A lone glutamate was the only acidic residue in a largely helical site on venom allergen 4 of the fire ant Solenopsis geminata, where it sat among aliphatic, basic and a few polar side chains. A nanobody directed at this site was edited in successive trials, each made on the incumbent, the best design up to that point. All the structures and binding effects described here were computed, and none should be taken as an experimental finding.

Target sequence: VDIKELKIMNRILEKCIRTVPKGENDPINPLKNVNVLYCAFSKRGIFTPKGVNTKQYINYCEKTIINPADIKQCKKLISKCIKKVYDRPGPIIERSKNLLSCVLKKGVLELTVYGKKK

Starting nanobody: EVQLVESGGGLVQPGGSLRLSCAASGFLFEYTGMSWVRQAPGKGLEWVAVIWWDGSKKDYVDSVKGRFTISRDNAKKSLYLQMNSLRAEDTAVYYCARRFLLSPFYRDLTDVRGQGTLVTVSS

Computed backbone of the complex, before any changes:
Amino acid sequence: VDIKELKIMNRILEKCIRTVPKGENDPINPLKNVNVLYCAFSKRGIFTPKGVNTKQYINYCEKTIINPADIKQCKKLISKCIKKVYDRPGPIIERSKNLLSCVLKKGVLELTVYGKKK
Amino acid sequence: EVQLVESGGGLVQPGGSLRLSCAASGFLFEYTGMSWVRQAPGKGLEWVAVIWWDGSKKDYVDSVKGRFTISRDNAKKSLYLQMNSLRAEDTAVYYCARRFLLSPFYRDLTDVRGQGTLVTVSS
Repeated sequence: VDIKELKIMNRILEKCIRTVPKGENDPINPLKNVNVLYCAFSKRGIFTPKGVNTKQYINYCEKTIINPADIKQCKKLISKCIKKVYDRPGPIIERSKNLLSCVLKKGVLELTVYGKKK
Repeated sequence: EVQLVESGGGLVQPGGSLRLSCAASGFLFEYTGMSWVRQAPGKGLEWVAVIWWDGSKKDYVDSVKGRFTISRDNAKKSLYLQMNSLRAEDTAVYYCARRFLLSPFYRDLTDVRGQGTLVTVSS
């Protein structure tokens, strides 16, 4: 895990939560909102108008996850989503948002454990 | 800019109760997971409780389960810890702590802590 990156992303996510238009079908948890995540990863330079930096996105798992087995699973799930939905033809923004939707459905955000780490 | 201010500590007899409060400002409290951590005299920090941003999930260290209740009021930007059946080993400085948005579930991974409020459980 990278504490400096987590602090940076906290500020970016708060800005994105405040500024991204809310839709009637948006999830209550803003961290499951594709538009919020697209905004945050765009401000971080991982998602760009020319496409997603897929190596940087996959390696972002190391920034947010402590357990090595969960890091490996995170990278595997993101890689599967890249092949399944991102590597298909289409507009870059749609492909990028479809990638984020795939990653959310596979439970990547839930790769943590409540409680004291032992 | 981020501020967390704890209150409600004091001297209490074993078996007594206290309610700790934490006033939060300078961040999106309503979307942020929160924790209570404590530091007993001469000891390191110990995680006590965590609450999800919307209050839907809570967890506690085993030594306080059934005795302590974490809660939050997002409209008032406030976090609470109701402490019942207090014991001498609960004596500590108690800190309110906010969690990282992307890593909200790790017990020992917190961003900002307040100044703390002292709880003394003594006969």

Numbering runs sequentially along each chain, with no antibody scheme. At the start that glutamate, Glu14, formed a salt bridge with the binder's Arg98 and a hydrogen bond with the backbone of Leu28 in CDR1. CDR3 laid Phe100, Leu101 and Leu102 along the target's N-terminal helix, while Ser103 and Tyr106 bonded to the target backbone at Thr64 and Ile66. CDR2 reached target Ile28, Asn29 and Tyr114.

The first trial, Trp53Gln/Tyr106Ser, seemed in the model to hurt binding. In CDR2, Gln53 replaced packing against target Ile28 and Asn29 with a hydrogen bond to Asn29. In CDR3, Ser106 touched target Tyr114 but gave up the tyrosine's hold on Ile65 and Ile66. Lost aromatic surface was a plausible cost, though neither edit could be blamed alone.

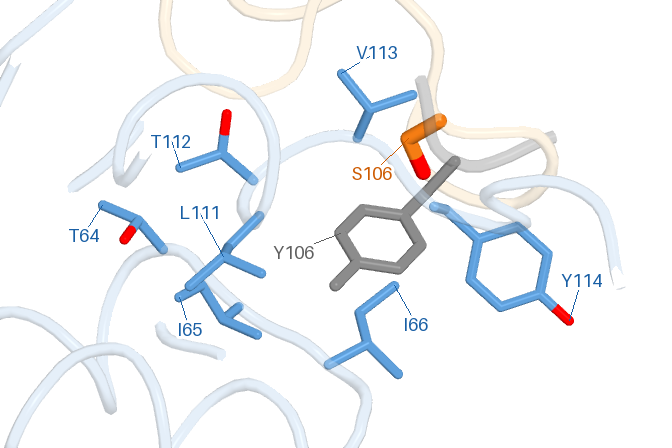
Tyr106Ser beside target Thr64 to Ile66 and Leu111 to Tyr114, with the old side chain gray, the new one orange and the target blue. These views use one predicted model apiece and draw its polar contacts as dashes; the text counts only contacts that most of the models share.

Against the incumbent, Phe105Asp/Arg107Leu was predicted to make a far poorer binder. The original CDR3 residues had only grazed target Val113 and Lys117, respectively, yet the variant could not be placed reliably. Such light contacts did not explain the damage, although an aspartate may be costly to desolvate beside a nonpolar patch.

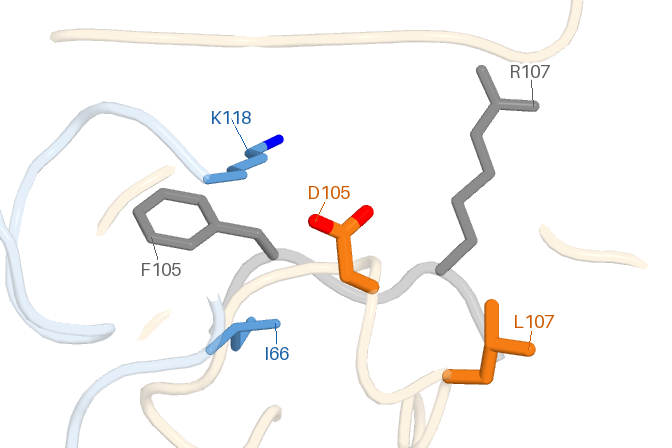
Phe105Asp/Arg107Leu with target Ile66 and Lys118, the old binder overlaid on the new pose.

For the Arg107Pro variant, the computed strength of binding persisted, and the incumbent stayed. Proline made no lasting contact where arginine had brushed target Lys117, and the binder's Asp108 picked up a salt bridge to that lysine. The arginine side chain looked dispensable in this background.

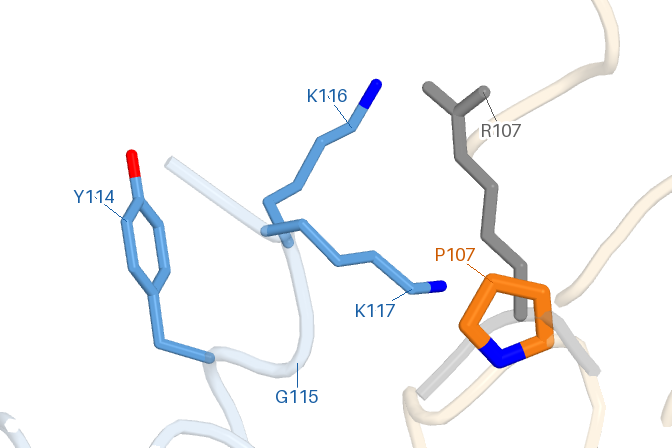
Arg107Pro beside target Tyr114 to Lys117.

The modelled verdict on Phe100Leu/Arg107Tyr was reduced binding. Phe100 had spanned target Ile3, Leu6 and Lys7, whereas leucine left Ile3 for Asn10, and Tyr107 met target Ile66. The pose shifted, and the binder's Leu102 came away from target Met9 and Thr64, suggesting a less well seated CDR3.

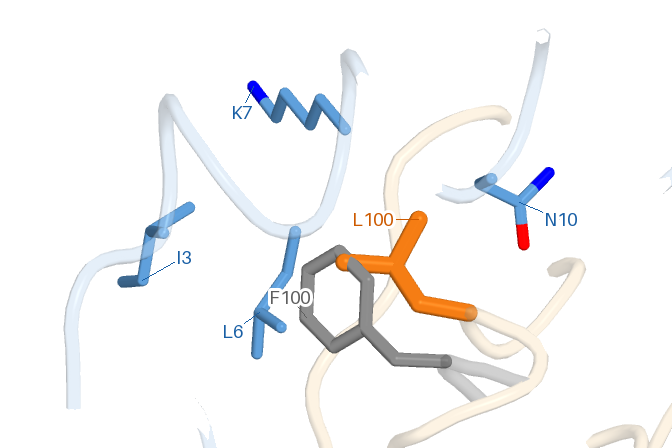
Phe100Leu with target Ile3, Leu6, Lys7 and Asn10.

With Gly33Trp, the nanobody was predicted to grip the target about the same. The CDR1 glycine had made no stable contact, while the indole lay against target Val113 and Tyr114, and the binder's Trp52 gained a hydrogen bond to Tyr114. There was evidently room for a large ring, but the added contacts brought no clear benefit, and the edit was set aside.

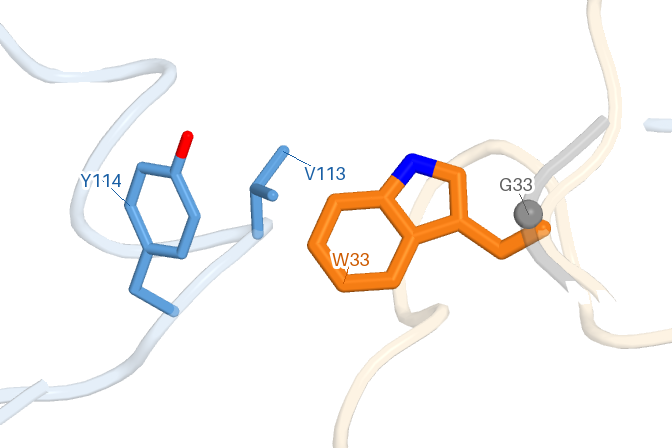
Gly33Trp with target Val113 and Tyr114.

Phe105Asn/Asp108Met was expected to lower affinity sharply. Phe105 had merely skimmed target Val113, and Asp108 had no regular partner, but the variant yielded no trustworthy pose. This second polar replacement hinted that position 105 needed hydrophobic character, although both had come with another edit.

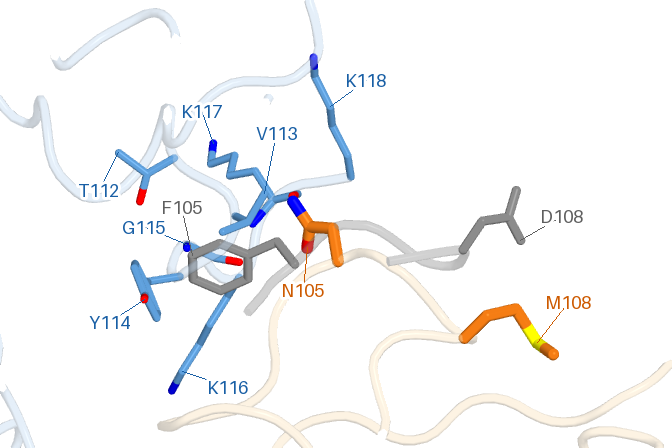
Phe105Asn/Asp108Met along target Thr112 to Lys118.

Arg107Glu appeared to weaken predicted binding. Like the arginine, the glutamate hardly reached target Lys117, so reversing the charge bought no salt bridge. The pose moved instead, parting the binder's Phe100 from target Ile3 and Leu102 from Met9, and breaking the bond from Ser103 to target Thr64. Since proline had been tolerated, the acid was a likelier cause than the missing arginine.

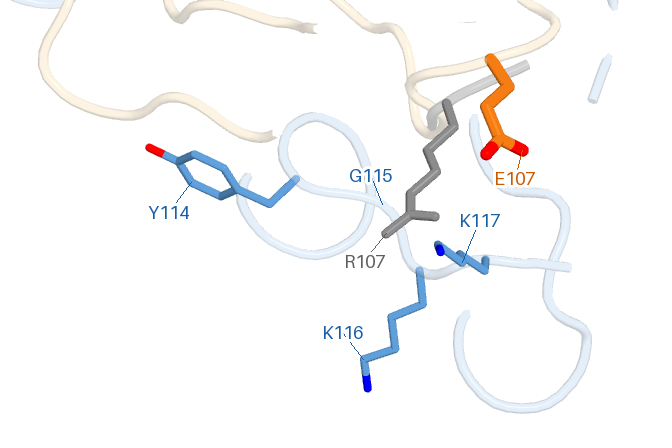
Arg107Glu beside target Tyr114 to Lys117.

Compared with the incumbent, Gly33Trp/Arg99His was predicted to give a better binder, and both edits were carried forward. Trp33 made no persistent contact here, and His99 in CDR3 only grazed target Asn10, as the arginine had. Elsewhere the binder's Leu109 gained target Leu6, while its Arg113 came near the like-charged target Lys7. Gly33Trp alone had been neutral, which pointed to His99, by itself or together with the tryptophan. The direct contacts did not explain the gain.

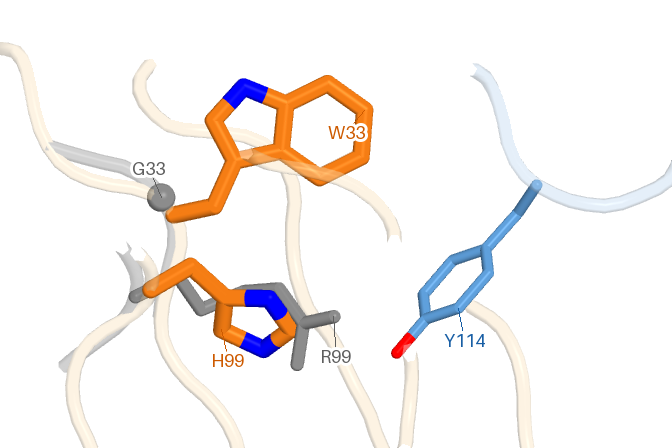
Gly33Trp/Arg99His with target Tyr114.

For Phe27Asn/Leu109Met, the computed strength of binding shrank greatly. Asn27 hydrogen-bonded to target Glu14, which the phenylalanine had scarcely touched, but its CDR1 neighbour Leu28 lost its own backbone bond to Glu14 and its packing against target Ile17 and Arg18. In CDR3, Met109 kept target Val1 and Ile3 and exchanged Leu6 for Ile66. The new polar contacts may have displaced a better arrangement, though the methionine's share was unresolved.

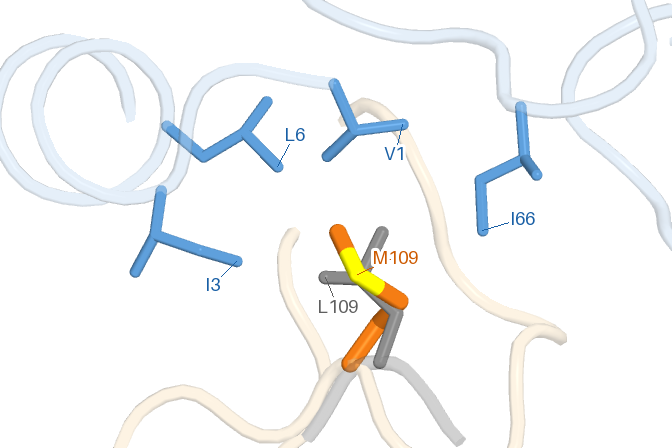
Leu109Met with target Val1, Ile3, Leu6 and Ile66.

The prediction for Ser103Gly/Asp108His was reduced binding. Ser103 had rested against target Leu6 and bonded to the backbone of Thr64, and glycine retained only glancing contact. His108 just reached target Ile66, where the aspartate had had no partner. The binder's Leu102 also lost Thr64, so removing the hydroxyl and adding flexibility may have loosened this stretch, but the two edits were not separated.

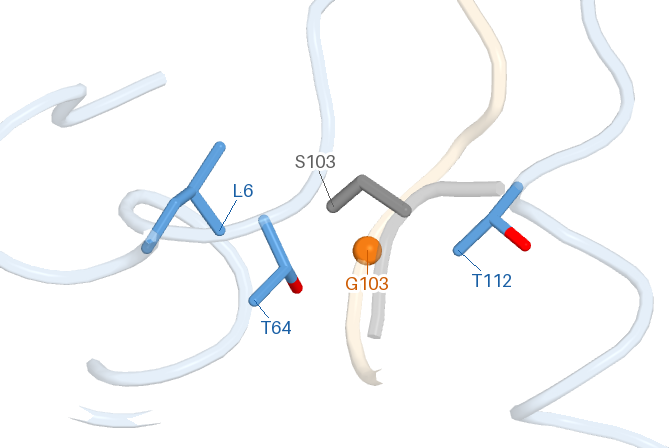
Ser103Gly with target Leu6, Thr64 and Thr112.

With Trp52Asn/Arg107Pro, the modelled nanobody gripped the target less well. Neither residue at CDR2 position 52 held a steady contact. In this incumbent, however, Arg107 made a backbone hydrogen bond to target Tyr114, and proline, which has no amide hydrogen, kept only the packing. The binder's Ser103 also let go of target Leu6 and Thr64. Either edit could have contributed.

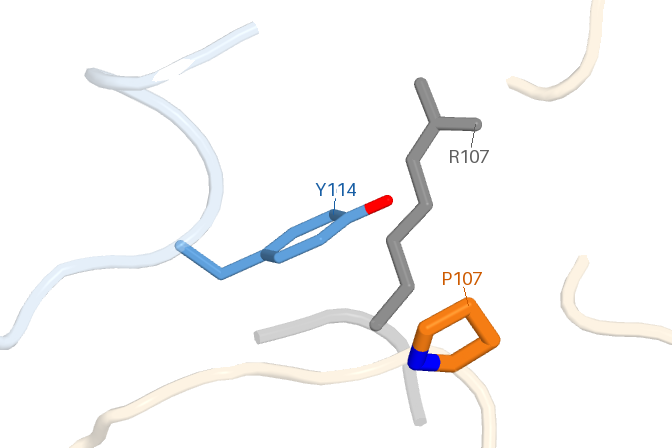
Arg107Pro with target Tyr114.

Arg107Pro/Thr110Ile was expected to lower affinity slightly. Proline again lay against target Tyr114 without the backbone bond, while CDR3 position 110 stayed clear of the target as either residue. The missing bond could explain a small cost that had been absent in the starting design, where Arg107 made no such bond, though an indirect effect of Ile110 remained possible.

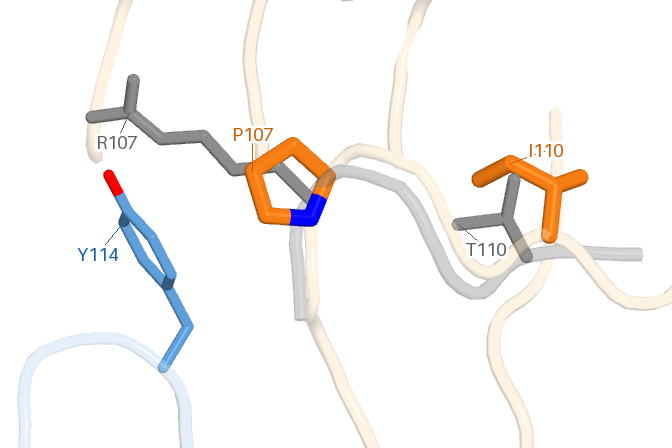
Arg107Pro/Thr110Ile with target Tyr114.

Phe105Ile seemed to help predicted binding slightly, and the variant became the incumbent. By now Phe105 had been lying across target Thr112, Val113 and Tyr114. Isoleucine kept the first two and added a hydrogen bond between its backbone and that of Thr112, and the binder's Asp111 regained a salt bridge with target Lys7. A smaller but still hydrophobic side chain may have let the two backbones approach.

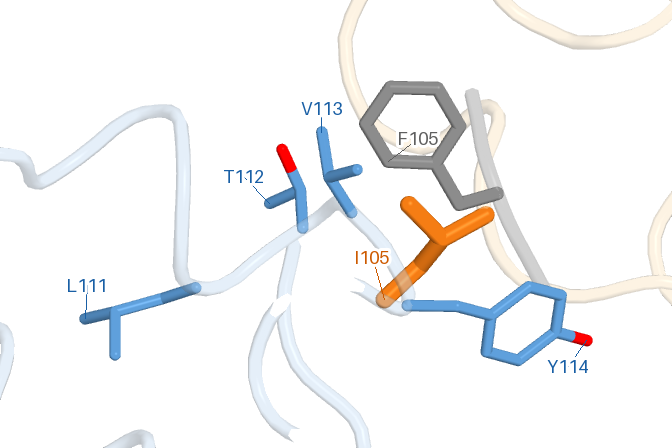
Phe105Ile beside target Leu111 to Tyr114.

Against that incumbent, Leu28Asp/Ile105Leu was predicted to leave a much poorer binder. No dependable pose emerged, so there were no new contacts to read. Leu28 had nestled against target Glu14, Ile17 and Arg18, and an aspartate there would remove nonpolar surface and set one acid beside another. That looked harsher than swapping isomers next to target Thr112 and Val113, but neither edit was tested alone.

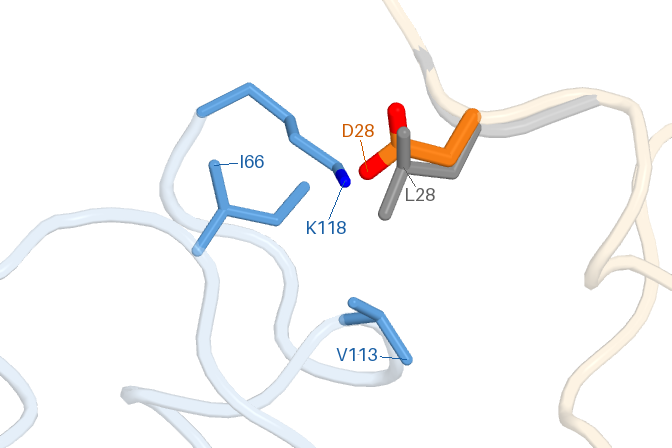
Leu28Asp with target Ile66, Val113 and Lys118, the old binder overlaid on the new pose.

For Leu28Val/Ile105Met, the predicted strength of binding held about level, and the incumbent was retained. Val28 kept its packing with target Glu14 but lost the backbone bond, along with Ile17 and Arg18. Met105 lost the backbone bond to target Thr112 while extending to Tyr114, which the binder's Trp33 also touched. These nonpolar replacements were either both mild or offset one another.

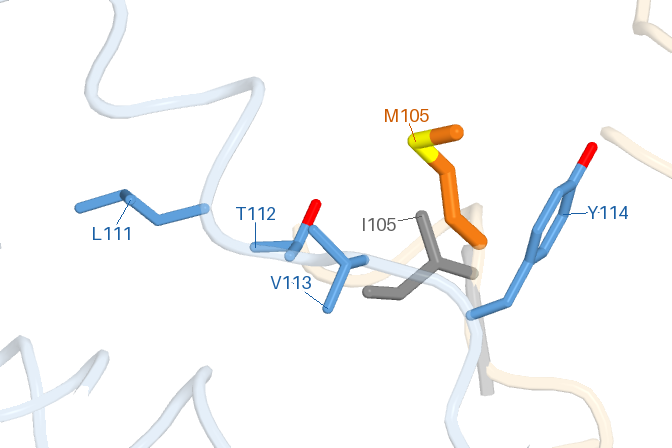
Ile105Met beside target Leu111 to Tyr114.

The computed verdict on Thr32Tyr/Ile105Phe was slightly improved binding, and the pair was adopted. Thr32 in CDR1 had no stable contact, whereas tyrosine reached target Asn10 and Glu14 and hydrogen-bonded to the glutamate. The restored Phe105 traded target Thr112 for Tyr114 and Gly115 while keeping Val113, and the binder's Asp111 moved from target Lys7 to Asn10. Only Tyr32 distinguished this design from the earlier Gly33Trp/Arg99His incumbent, so it was the likely source of the advance, with a ring to cover the helix and a hydroxyl for its acid.

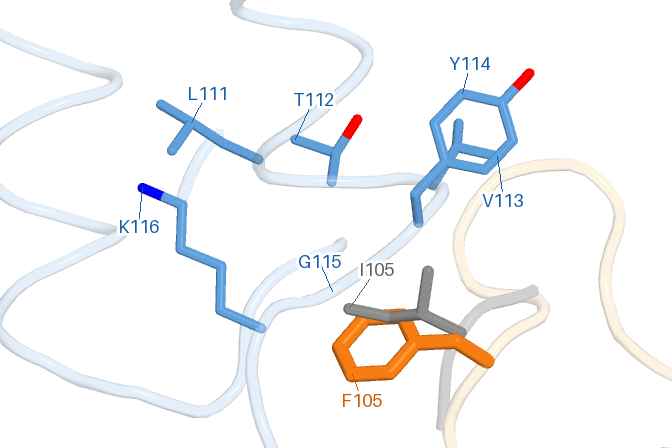
Ile105Phe beside target Leu111 to Lys116.

With Trp33Gly/Phe100Leu, the predicted grip became far worse. Glycine abandoned the indole's contact with target Tyr114, and Leu100 kept only target Leu6, losing Ile3 and Lys7. The pose shifted, and packing was lost between the binder's Leu101 and target Asn10 and between its Leu102 and target Met9 and Leu13. Shrinking both aromatics apparently unseated CDR3 from the helix.

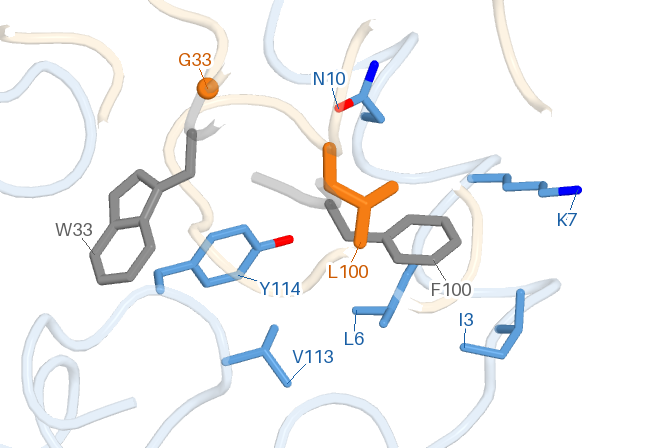
Trp33Gly/Phe100Leu with target Ile3, Leu6, Lys7, Asn10, Val113 and Tyr114.

Phe100Leu on its own was expected to lower affinity. Leucine again left target Ile3 and Lys7, this time settling against Leu6, Asn10 and Tyr114 in a displaced pose. Every variant carrying this edit had moved and lost that contact with Ile3, so the phenyl ring probably set the loop's register. The milder loss than in the preceding trial also suggested that Trp33 mattered, at least alongside Leu100.

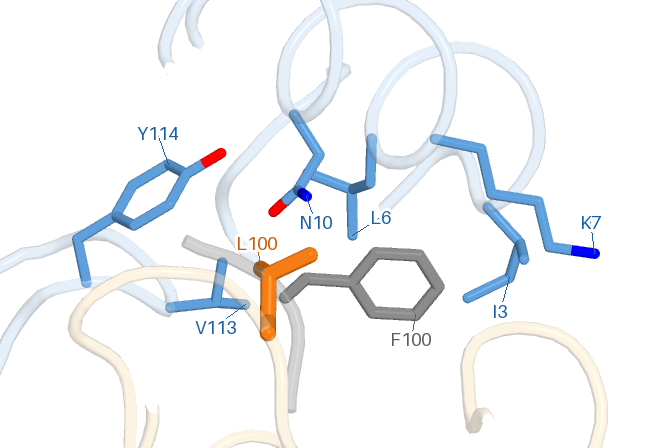
Phe100Leu with target Ile3, Leu6, Lys7, Asn10, Val113 and Tyr114.

Tyr32Trp seemed to hurt modelled binding. Tryptophan reproduced the tyrosine's packing against target Asn10 and Glu14 and its hydrogen bond to the latter, so the local contacts did not explain the loss. However, the binder's Trp33, Leu101 and Pro104 lost their packing with target Tyr114, Asn10 and Val113, respectively. The larger ring may have been accommodated at their expense.

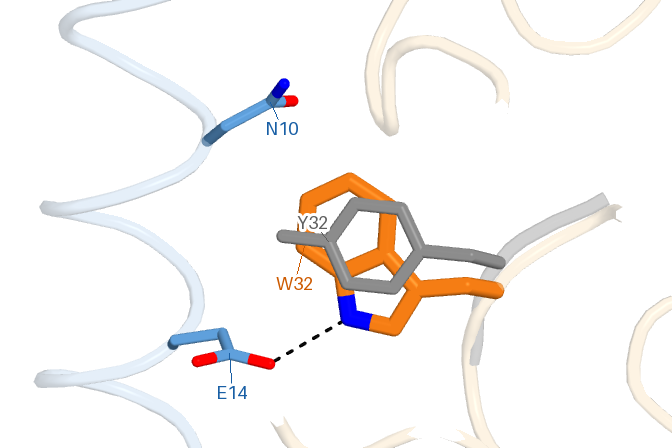
Tyr32Trp with target Asn10 and Glu14.

The best design overall therefore carried Thr32Tyr/Gly33Trp/Arg99His, with position 105 back at phenylalanine. It was predicted to bind far better than the starting nanobody, and its interface was modelled with confidence.

Final nanobody: EVQLVESGGGLVQPGGSLRLSCAASGFLFEYYWMSWVRQAPGKGLEWVAVIWWDGSKKDYVDSVKGRFTISRDNAKKSLYLQMNSLRAEDTAVYYCARHFLLSPFYRDLTDVRGQGTLVTVSS

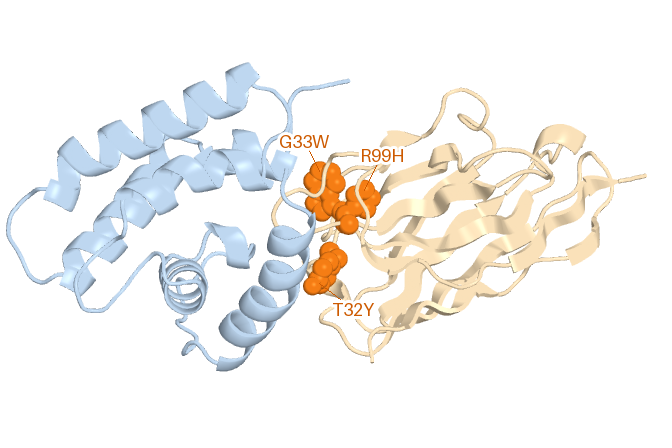
The whole final complex, with the target pale blue, the binder pale orange and the side chains of Thr32Tyr/Gly33Trp/Arg99His as orange spheres.

The predictions favored a binder that laid a hydrophobic CDR3 along the target's N-terminal helix, with a phenyl ring at 100 over target Ile3, Leu6 and Lys7, and leucines at 101 and 102 around Met9, Asn10 and Leu13. The binder's Ser103 and Tyr106 secured the adjoining loop through the target backbone at Thr64 and Ile66. Position 105 suited a nonpolar residue, such as phenylalanine or isoleucine, beside target Val113. In CDR1 the preference was for an aliphatic residue at 28, tyrosine at 32 to engage target Glu14, and tryptophan at 33 near target Tyr114, paired with histidine at 99 in CDR3.

The changes the predictions most clearly disfavored were leucine at binder position 100, tryptophan at 32 and glutamate at 107. Paired edits also argued, less directly, against polar residues at 27, 28 and 105, glycine at 103, and removing the aromatics at 53 and 106. Extra contacts alone were no guarantee of better predicted binding, and the favored designs added theirs while keeping CDR1 and CDR3 seated on the helix.